# Minibinder design against a Shewanella lipocalin-like protein

The target is a lipocalin-like domain-containing protein from an uncultured Shewanella species.

Target sequence, possibly a single domain: MMKIQKESLINTYKLISLENRHVTGEITYPLGSDATGILNYTANGFYFIHLMANNRPFHKENNLLSGTLEEIERSYRSYFSYAGTFHIEDNDIIHHVTYSSLPNWANTDQRRTIKWNQKQLMLSAKNVYINNELVEPYVIWEPISTKSI

Starting minibinder: SEEVAQIIFLHNGERLVLRLNEKQAKELEKLYEAGKIEEIFDASRDVLDEKYEKGEVTKEEYEDFAEALDEYYELYKKGEATVYLVPLWSDN

Folding the sequences together gives this model.
Amino acid sequence: MMKIQKESLINTYKLISLENRHVTGEITYPLGSDATGILNYTANGFYFIHLMANNRPFHKENNLLSGTLEEIERSYRSYFSYAGTFHIEDNDIIHHVTYSSLPNWANTDQRRTIKWNQKQLMLSAKNVYINNELVEPYVIWEPISTKSI
Amino acid sequence: SEEVAQIIFLHNGERLVLRLNEKQAKELEKLYEAGKIEEIFDASRDVLDEKYEKGEVTKEEYEDFAEALDEYYELYKKGEATVYLVPLWSDN
């Protein structure tokens, strides 16, 4: 049976879309419909994911690890990142999380259904809590450099 | 025909990808599971030729891809490229 091999994923990808799909059929965009991001799978078995809303307001001061409560909350809600090691189980990719902007994900496994749709890599999950709702995140990535016909 | 799989040729973070219909995918899968990677390069050239004959790619796209495929074959012989066959999904 044909399966996606771990090594076939090695590349750098740009974010095409980040959607939350709801049981009602509604689609929402947790970082806006114009969110950006980068995904990297490395040859030595690491992955890095950065997801960022467009047009993030600056803090009043250029002061790392600082800001008003409102500035900190807004900046946290508009950016999500995690990284670690990965492996494949059938048609799923398991992201073992070592680094995460949400502390609760650290030292956990995050399972994603993984599929290719032409030149786009599609990752989805079920039963993820995002902003107090149980949703199915559906993330589309595209390799930065690919020659495909 | 609906495309159901793709062959990925990978070198140094860059990739060359050939999408396959059901008949092509079945042929390539037999070679892949048998570990006959050099024969996959030959079969991939046949797929490229078929796409050109059907008008699915322009002459320029055909020539550019054929050149890239030859380059990847030389890289493969040096142990610097790898080949993977993966399924292709459609929500249609």

All structures and binding effects described here are inferred by computation, and none has been measured.

## The binder's second and third strands

The first variant, Leu85Met, ranks worse than the starting design. In the binder's third strand, Leu85 rests against target Met2 and makes a backbone hydrogen bond to target Gln5. Methionine is also hydrophobic but longer and more flexible, and may fit less snugly. The variant has no reliably predicted pose to check this against.

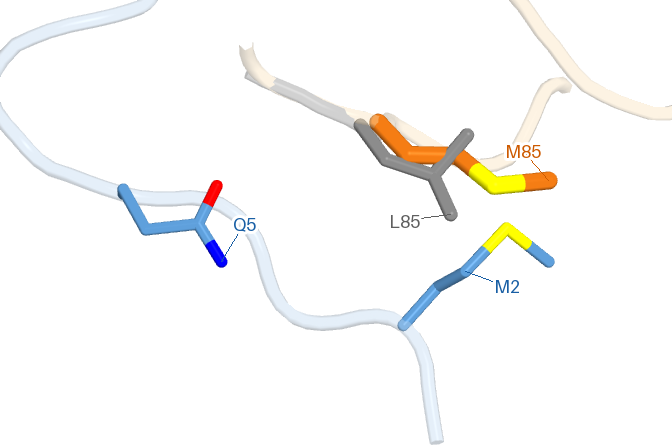
Leu85Met beside target Met2 and Gln5, with the old side chain gray, the new one orange and target residues blue. Here and below, any dashes link polar atoms that lie close in one sampled model; some don't hold up in repeat predictions, and the text doesn't count them.

With Val17Leu + Pro87Leu, the modelled interaction gets weaker, and the binder's placement is uncertain. Val17, in the second strand, pairs its backbone with target Lys147 and Ile149 and touches target Thr146 and Ser148. Pro87, in the third, lies against target Met2, Lys3 and Ile4. Losing either valine's strand-favoring branch or proline's rigidity could be responsible.

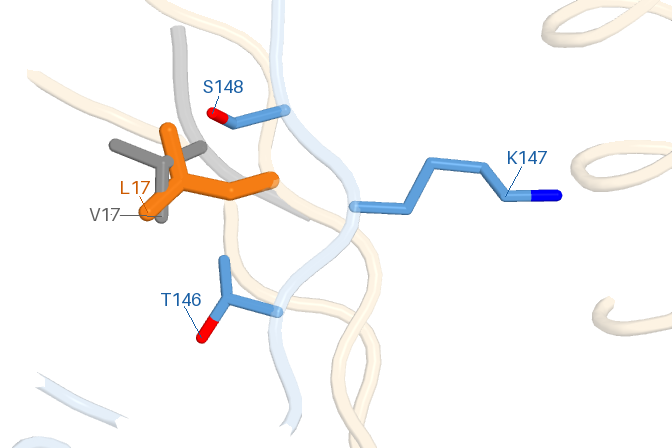
Val17Leu with target Thr146, Lys147 and Ser148.

Leu18Ile is superior by the score and becomes the incumbent. Leu18 sits against target Ile149, which the isoleucine only grazes. Elsewhere, binder Phe65 gains contact with target Ser148, and binder Asp91 loses its hydrogen bond to target Tyr138. These contacts do not clearly explain the gain, though isoleucine's preference for strands may help.

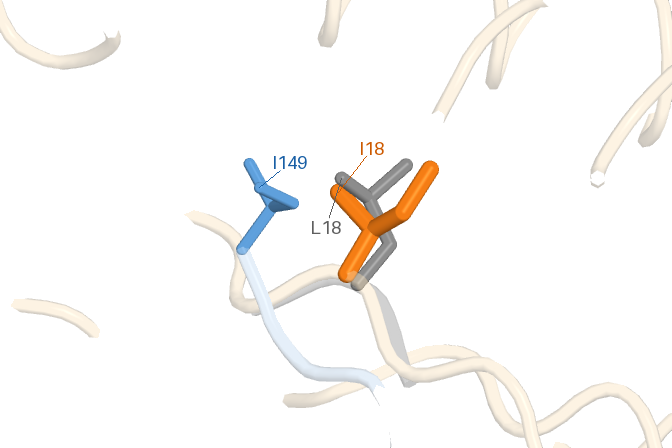
Leu18Ile next to target Ile149.

Arg19Phe + Ser90Asn ranks far better, and both mutations are kept. Arg19, in the second strand, touches target Gln118 and Ile149 and hydrogen-bonds to target Ser148. Phenylalanine gives up that bond but lies against all three residues and target Lys119, preserving the backbone pairing with Ile149. Binder Glu3 also gains a hydrogen bond to target Gln118. Loop position 90 has no consistent target contact before or after, so the ring's broad surface is the likelier cause, although neither mutation is tested alone.

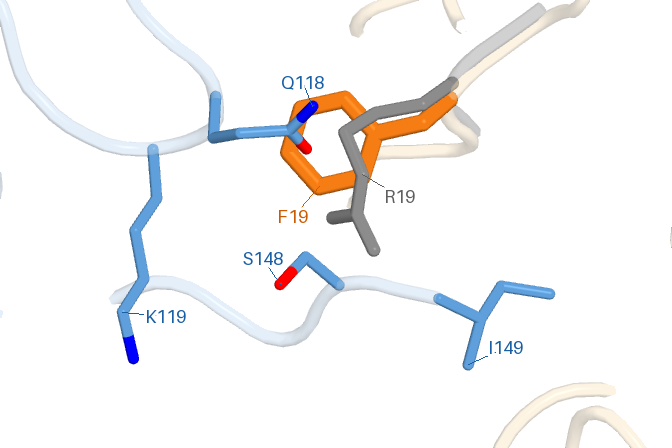
Arg19Phe among target Gln118, Lys119, Ser148 and Ile149.

Val17Phe + Tyr84Gln makes the modelled interaction far weaker and leaves no dependable pose. Val17 belongs to the strand pairing with target Lys147 and Ile149, where a phenyl ring may be too bulky. Glutamine at 84 removes the third strand's aromatic cover over target Gln5, Glu7 and Ser8. Either could account for the loss.

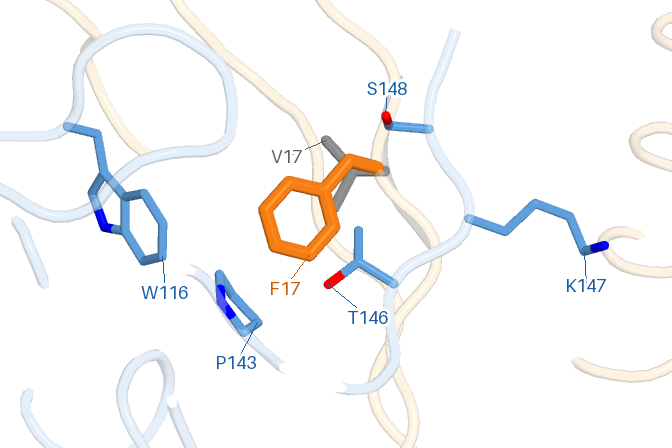
Val17Phe, with the variant laid onto the earlier design's pose, near target Trp116, Pro143, Thr146, Lys147 and Ser148.

Arg15Lys + Phe19Ile is far inferior by the score, with no trustworthy placement. Arg15, in the second strand, hydrogen-bonds to the backbone of target Ser8 and touches target Asn11, Trp116, Pro143 and Thr146. Lysine keeps the charge but lacks the flat, multi-donor guanidinium group, while isoleucine at 19 offers target Gln118 and Lys119 less surface than the ring. The two effects cannot be separated.

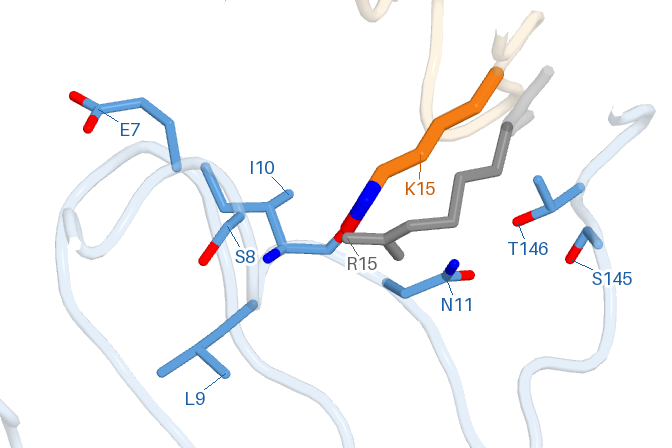
Arg15Lys with target Glu7, Ser8, Leu9, Ile10, Asn11, Ser145 and Thr146.

Arg15Gln alone ranks far worse than the incumbent. Glutamine hydrogen-bonds to the target backbone at Ser8 and Ile10, keeps the pairing with Ser145 and Lys147, and still touches Thr146, but it no longer reaches Asn11, Trp116 or Pro143. Binder Leu10 gains target Ile10, while binder Pro87 loses target Lys3 and binder Trp89 loses target Met122. In this background, the lost packing seems to outweigh the added hydrogen bond.

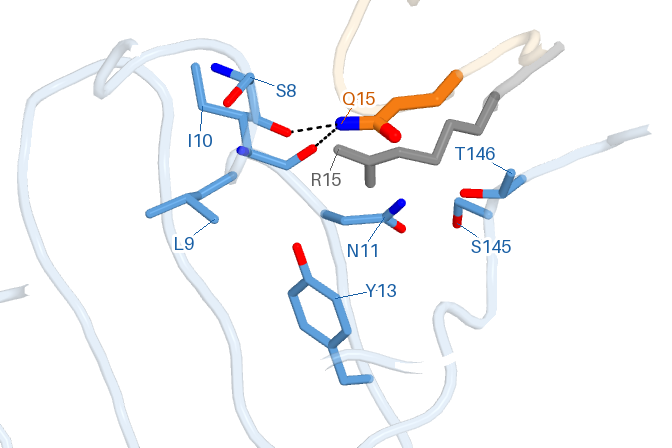
Arg15Gln with target Ser8, Leu9, Ile10, Asn11, Tyr13, Ser145 and Thr146.

## Around the target's two termini

For Ala5Met + Glu33Tyr, the modelled interaction gets far weaker and the pose is unresolved. Ala5, in the binder's first strand, contacts target Met2, and Glu33, in its first helix, just brushes target Met1. Both replacements are larger and might crowd the target's N-terminus.

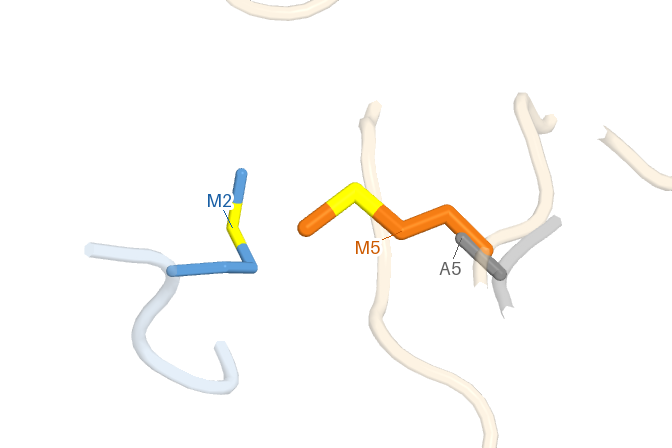
Ala5Met beside target Met2.

Tyr32Leu + Pro87Tyr ranks far worse. Leucine at 32, in the first helix, cannot make tyrosine's hydrogen bond to target Gln5. Tyr87 skims target Gln5 and Ser8 instead of resting on Met2, Lys3 and Ile4 as proline does. The binder shifts, gaining contacts such as its Phe19 with target Trp116 but losing others, including its Ala5 with target Met2. The grip on the N-terminal segment appears to loosen, through either mutation or both.

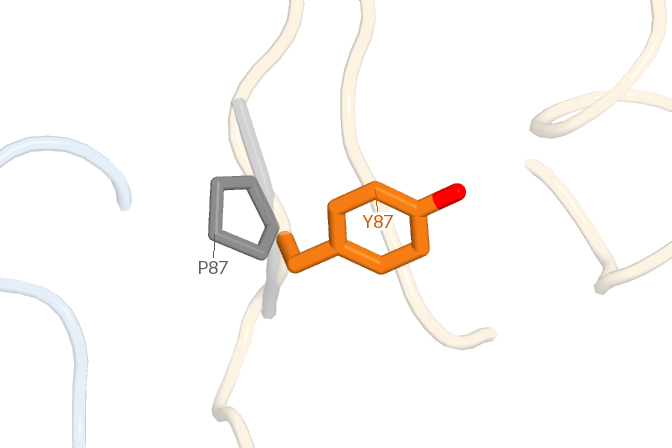
Pro87Tyr, with the old binder laid onto the new pose and no target residue near enough to draw.

Lys51Glu is far inferior by the score and yields no credible pose. Lys51, in the binder's second helix, leans against target Ile149, the last residue of the modelled chain. Glutamate offers less hydrocarbon for that contact, and its negative charge may be repelled by the terminal carboxylate.

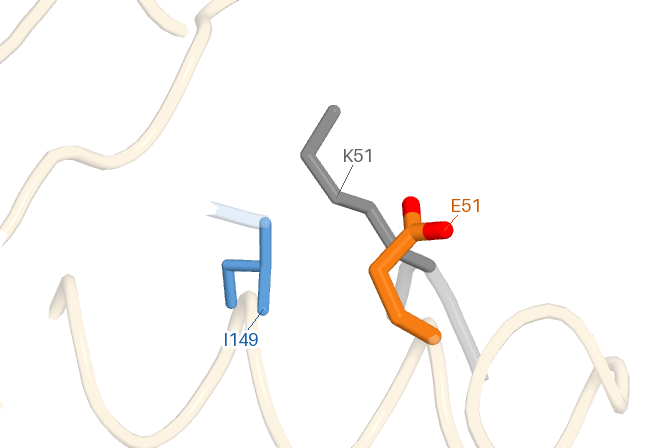
Lys51Glu next to target Ile149.

The modelled interaction also gets far weaker with Glu29Arg, which cannot be placed with confidence. Glu29, in the first helix, touches target Met2. Arginine adds length and positive charge near the target's amino terminus and Lys3, so crowding or repulsion is plausible, though no salt bridge is lost.

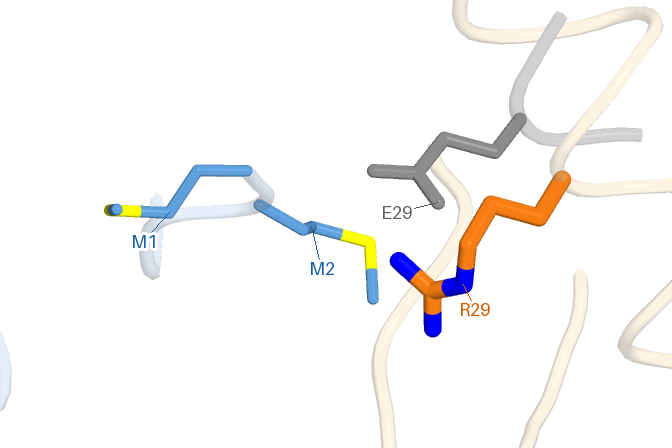
Glu29Arg with target Met1 and Met2.

## The binder's C-terminal loop

Trp89Asp makes the modelled interaction stronger and joins the incumbent. Tryptophan touches target Lys115, Asn117 and Met122. Aspartate keeps only the Lys115 contact and the backbone pairing with target Trp116, but its neighbors engage: binder Asn90 hydrogen-bonds to the backbone of target Gln118, and binder Asp91 gains a salt bridge to Lys115 and a backbone hydrogen bond to Asn117. A small acidic residue may let the loop settle against this polar, positively charged patch.

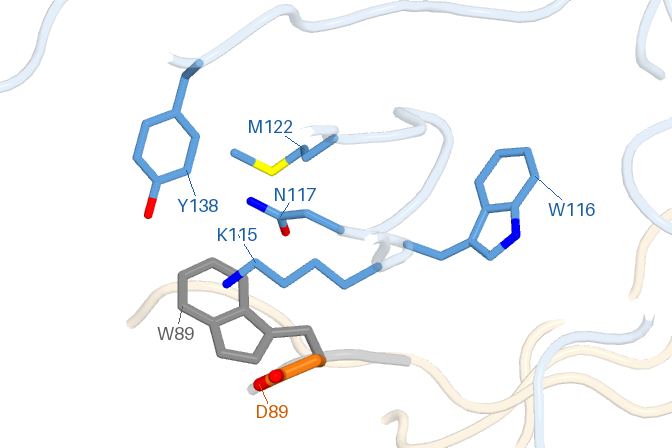
Trp89Asp with target Lys115, Trp116, Asn117, Met122 and Tyr138.

## Opposite target Gln5 to Ile10

Arg15Gln + Tyr84Phe ranks better, and both mutations carry forward. Gln15 again trades arginine's wider packing for hydrogen bonds to the target backbone at both Ser8 and Ile10, and binder Leu10 moves from target Ser8 to Ile10. Phe84 covers target Gln5, Glu7 and Ser8 as tyrosine does, suggesting that the hydroxyl is dispensable here. The contacts do not explain why Gln15 fares so differently from its earlier test. Phe84, the intervening Trp89Asp or both may make the difference.

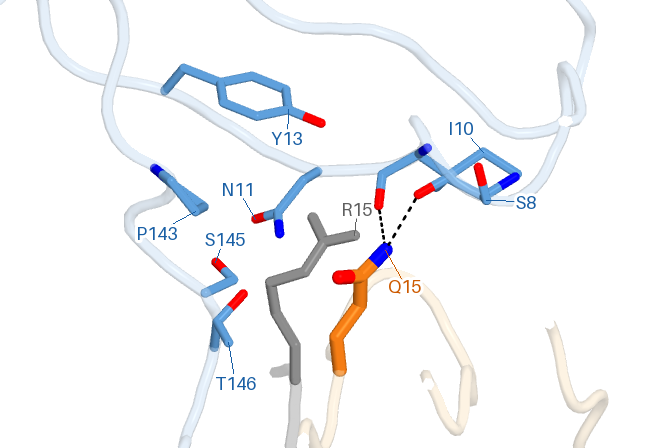
Arg15Gln with target Ser8, Ile10, Asn11, Tyr13, Pro143, Ser145 and Thr146.

Gln6Tyr + Phe84Tyr ranks far worse, with no reliable pose. Gln6, in the first strand, makes only glancing contact with target Trp116, and a ring there may not fit. The restored hydroxyl at 84, by target Gln5, Glu7 and Ser8, could also be unfavorable alongside Gln15, but this pair cannot establish that.

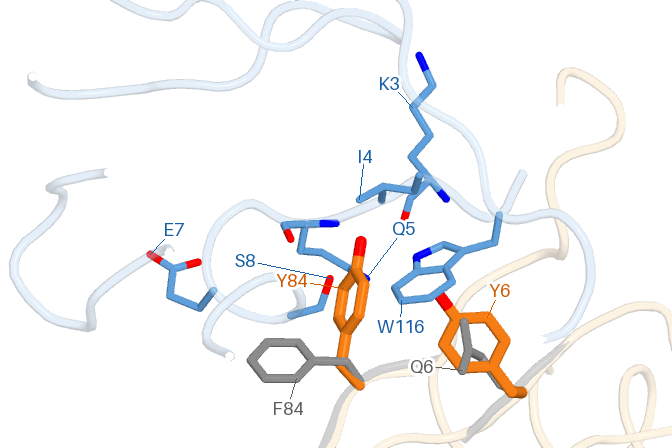
Phe84Tyr and Gln6Tyr, with the variant laid onto the earlier design's pose, near target Lys3, Ile4, Gln5, Glu7, Ser8 and Trp116.

Tyr32Arg is far inferior to the incumbent by the score. The hydrogen bond to target Gln5 disappears, and arginine finds no lasting target partner. Binder Pro87 loses target Lys3, although binder Asp89 gains a hydrogen bond to the backbone of target Trp116. As with Leu32, the likely problem is losing the rigid ring that presents a hydroxyl to Gln5.

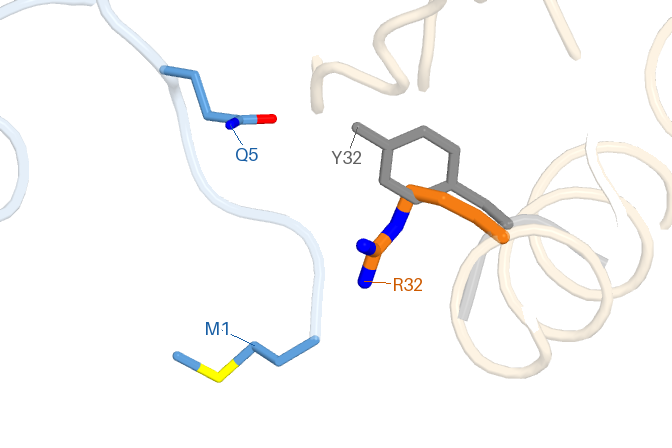
Tyr32Arg with target Met1 and Gln5.

## The resulting complex

The best design carries Arg15Gln + Leu18Ile + Arg19Phe + Tyr84Phe + Trp89Asp + Ser90Asn. It ranks far better than the start, and its interface is predicted with confidence.

Final minibinder: SEEVAQIIFLHNGEQLVIFLNEKQAKELEKLYEAGKIEEIFDASRDVLDEKYEKGEVTKEEYEDFAEALDEYYELYKKGEATVFLVPLDNDN

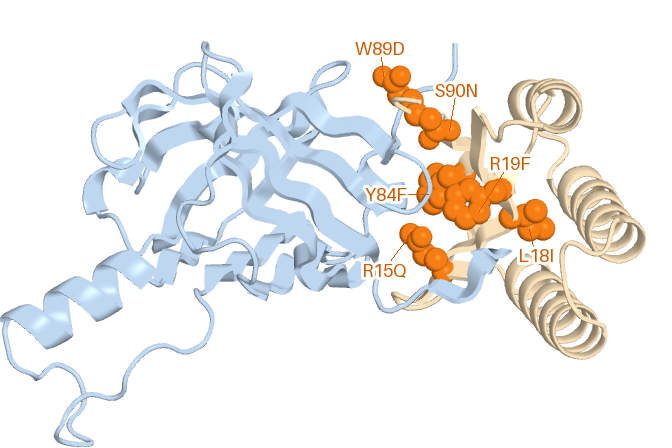
The final complex, with the target pale blue, the binder pale orange and side chains that differ from the start as orange spheres.

## What the predictions favor

The predictions favor backbone pairing of binder positions 15, 17 and 19 with target Ser145, Lys147 and Ile149. The preferred side chains are branched Val17 and Ile18, aromatic Phe19 against target Gln118 and Lys119, and Lys51 beside target Ile149. Position 15 suits a hydrogen-bond donor to the target backbone, with glutamine favored only in the design that also has Phe84 and Asp89.

Along the target's N-terminal segment, the models favor binder Tyr32 bonded to Gln5, an aromatic ring at 84, and Ala5, Glu29, Leu85 and Pro87 around Met2. Near target Lys115, they prefer a polar, acidic binder loop of Asp89, Asn90 and Asp91.

Avoid charge reversal at binder positions 29 and 51, loss of Tyr32, and methionine at 85. Larger side chains at 5, 6, 17, 33 and 87 also look risky, though each is tested only alongside another mutation.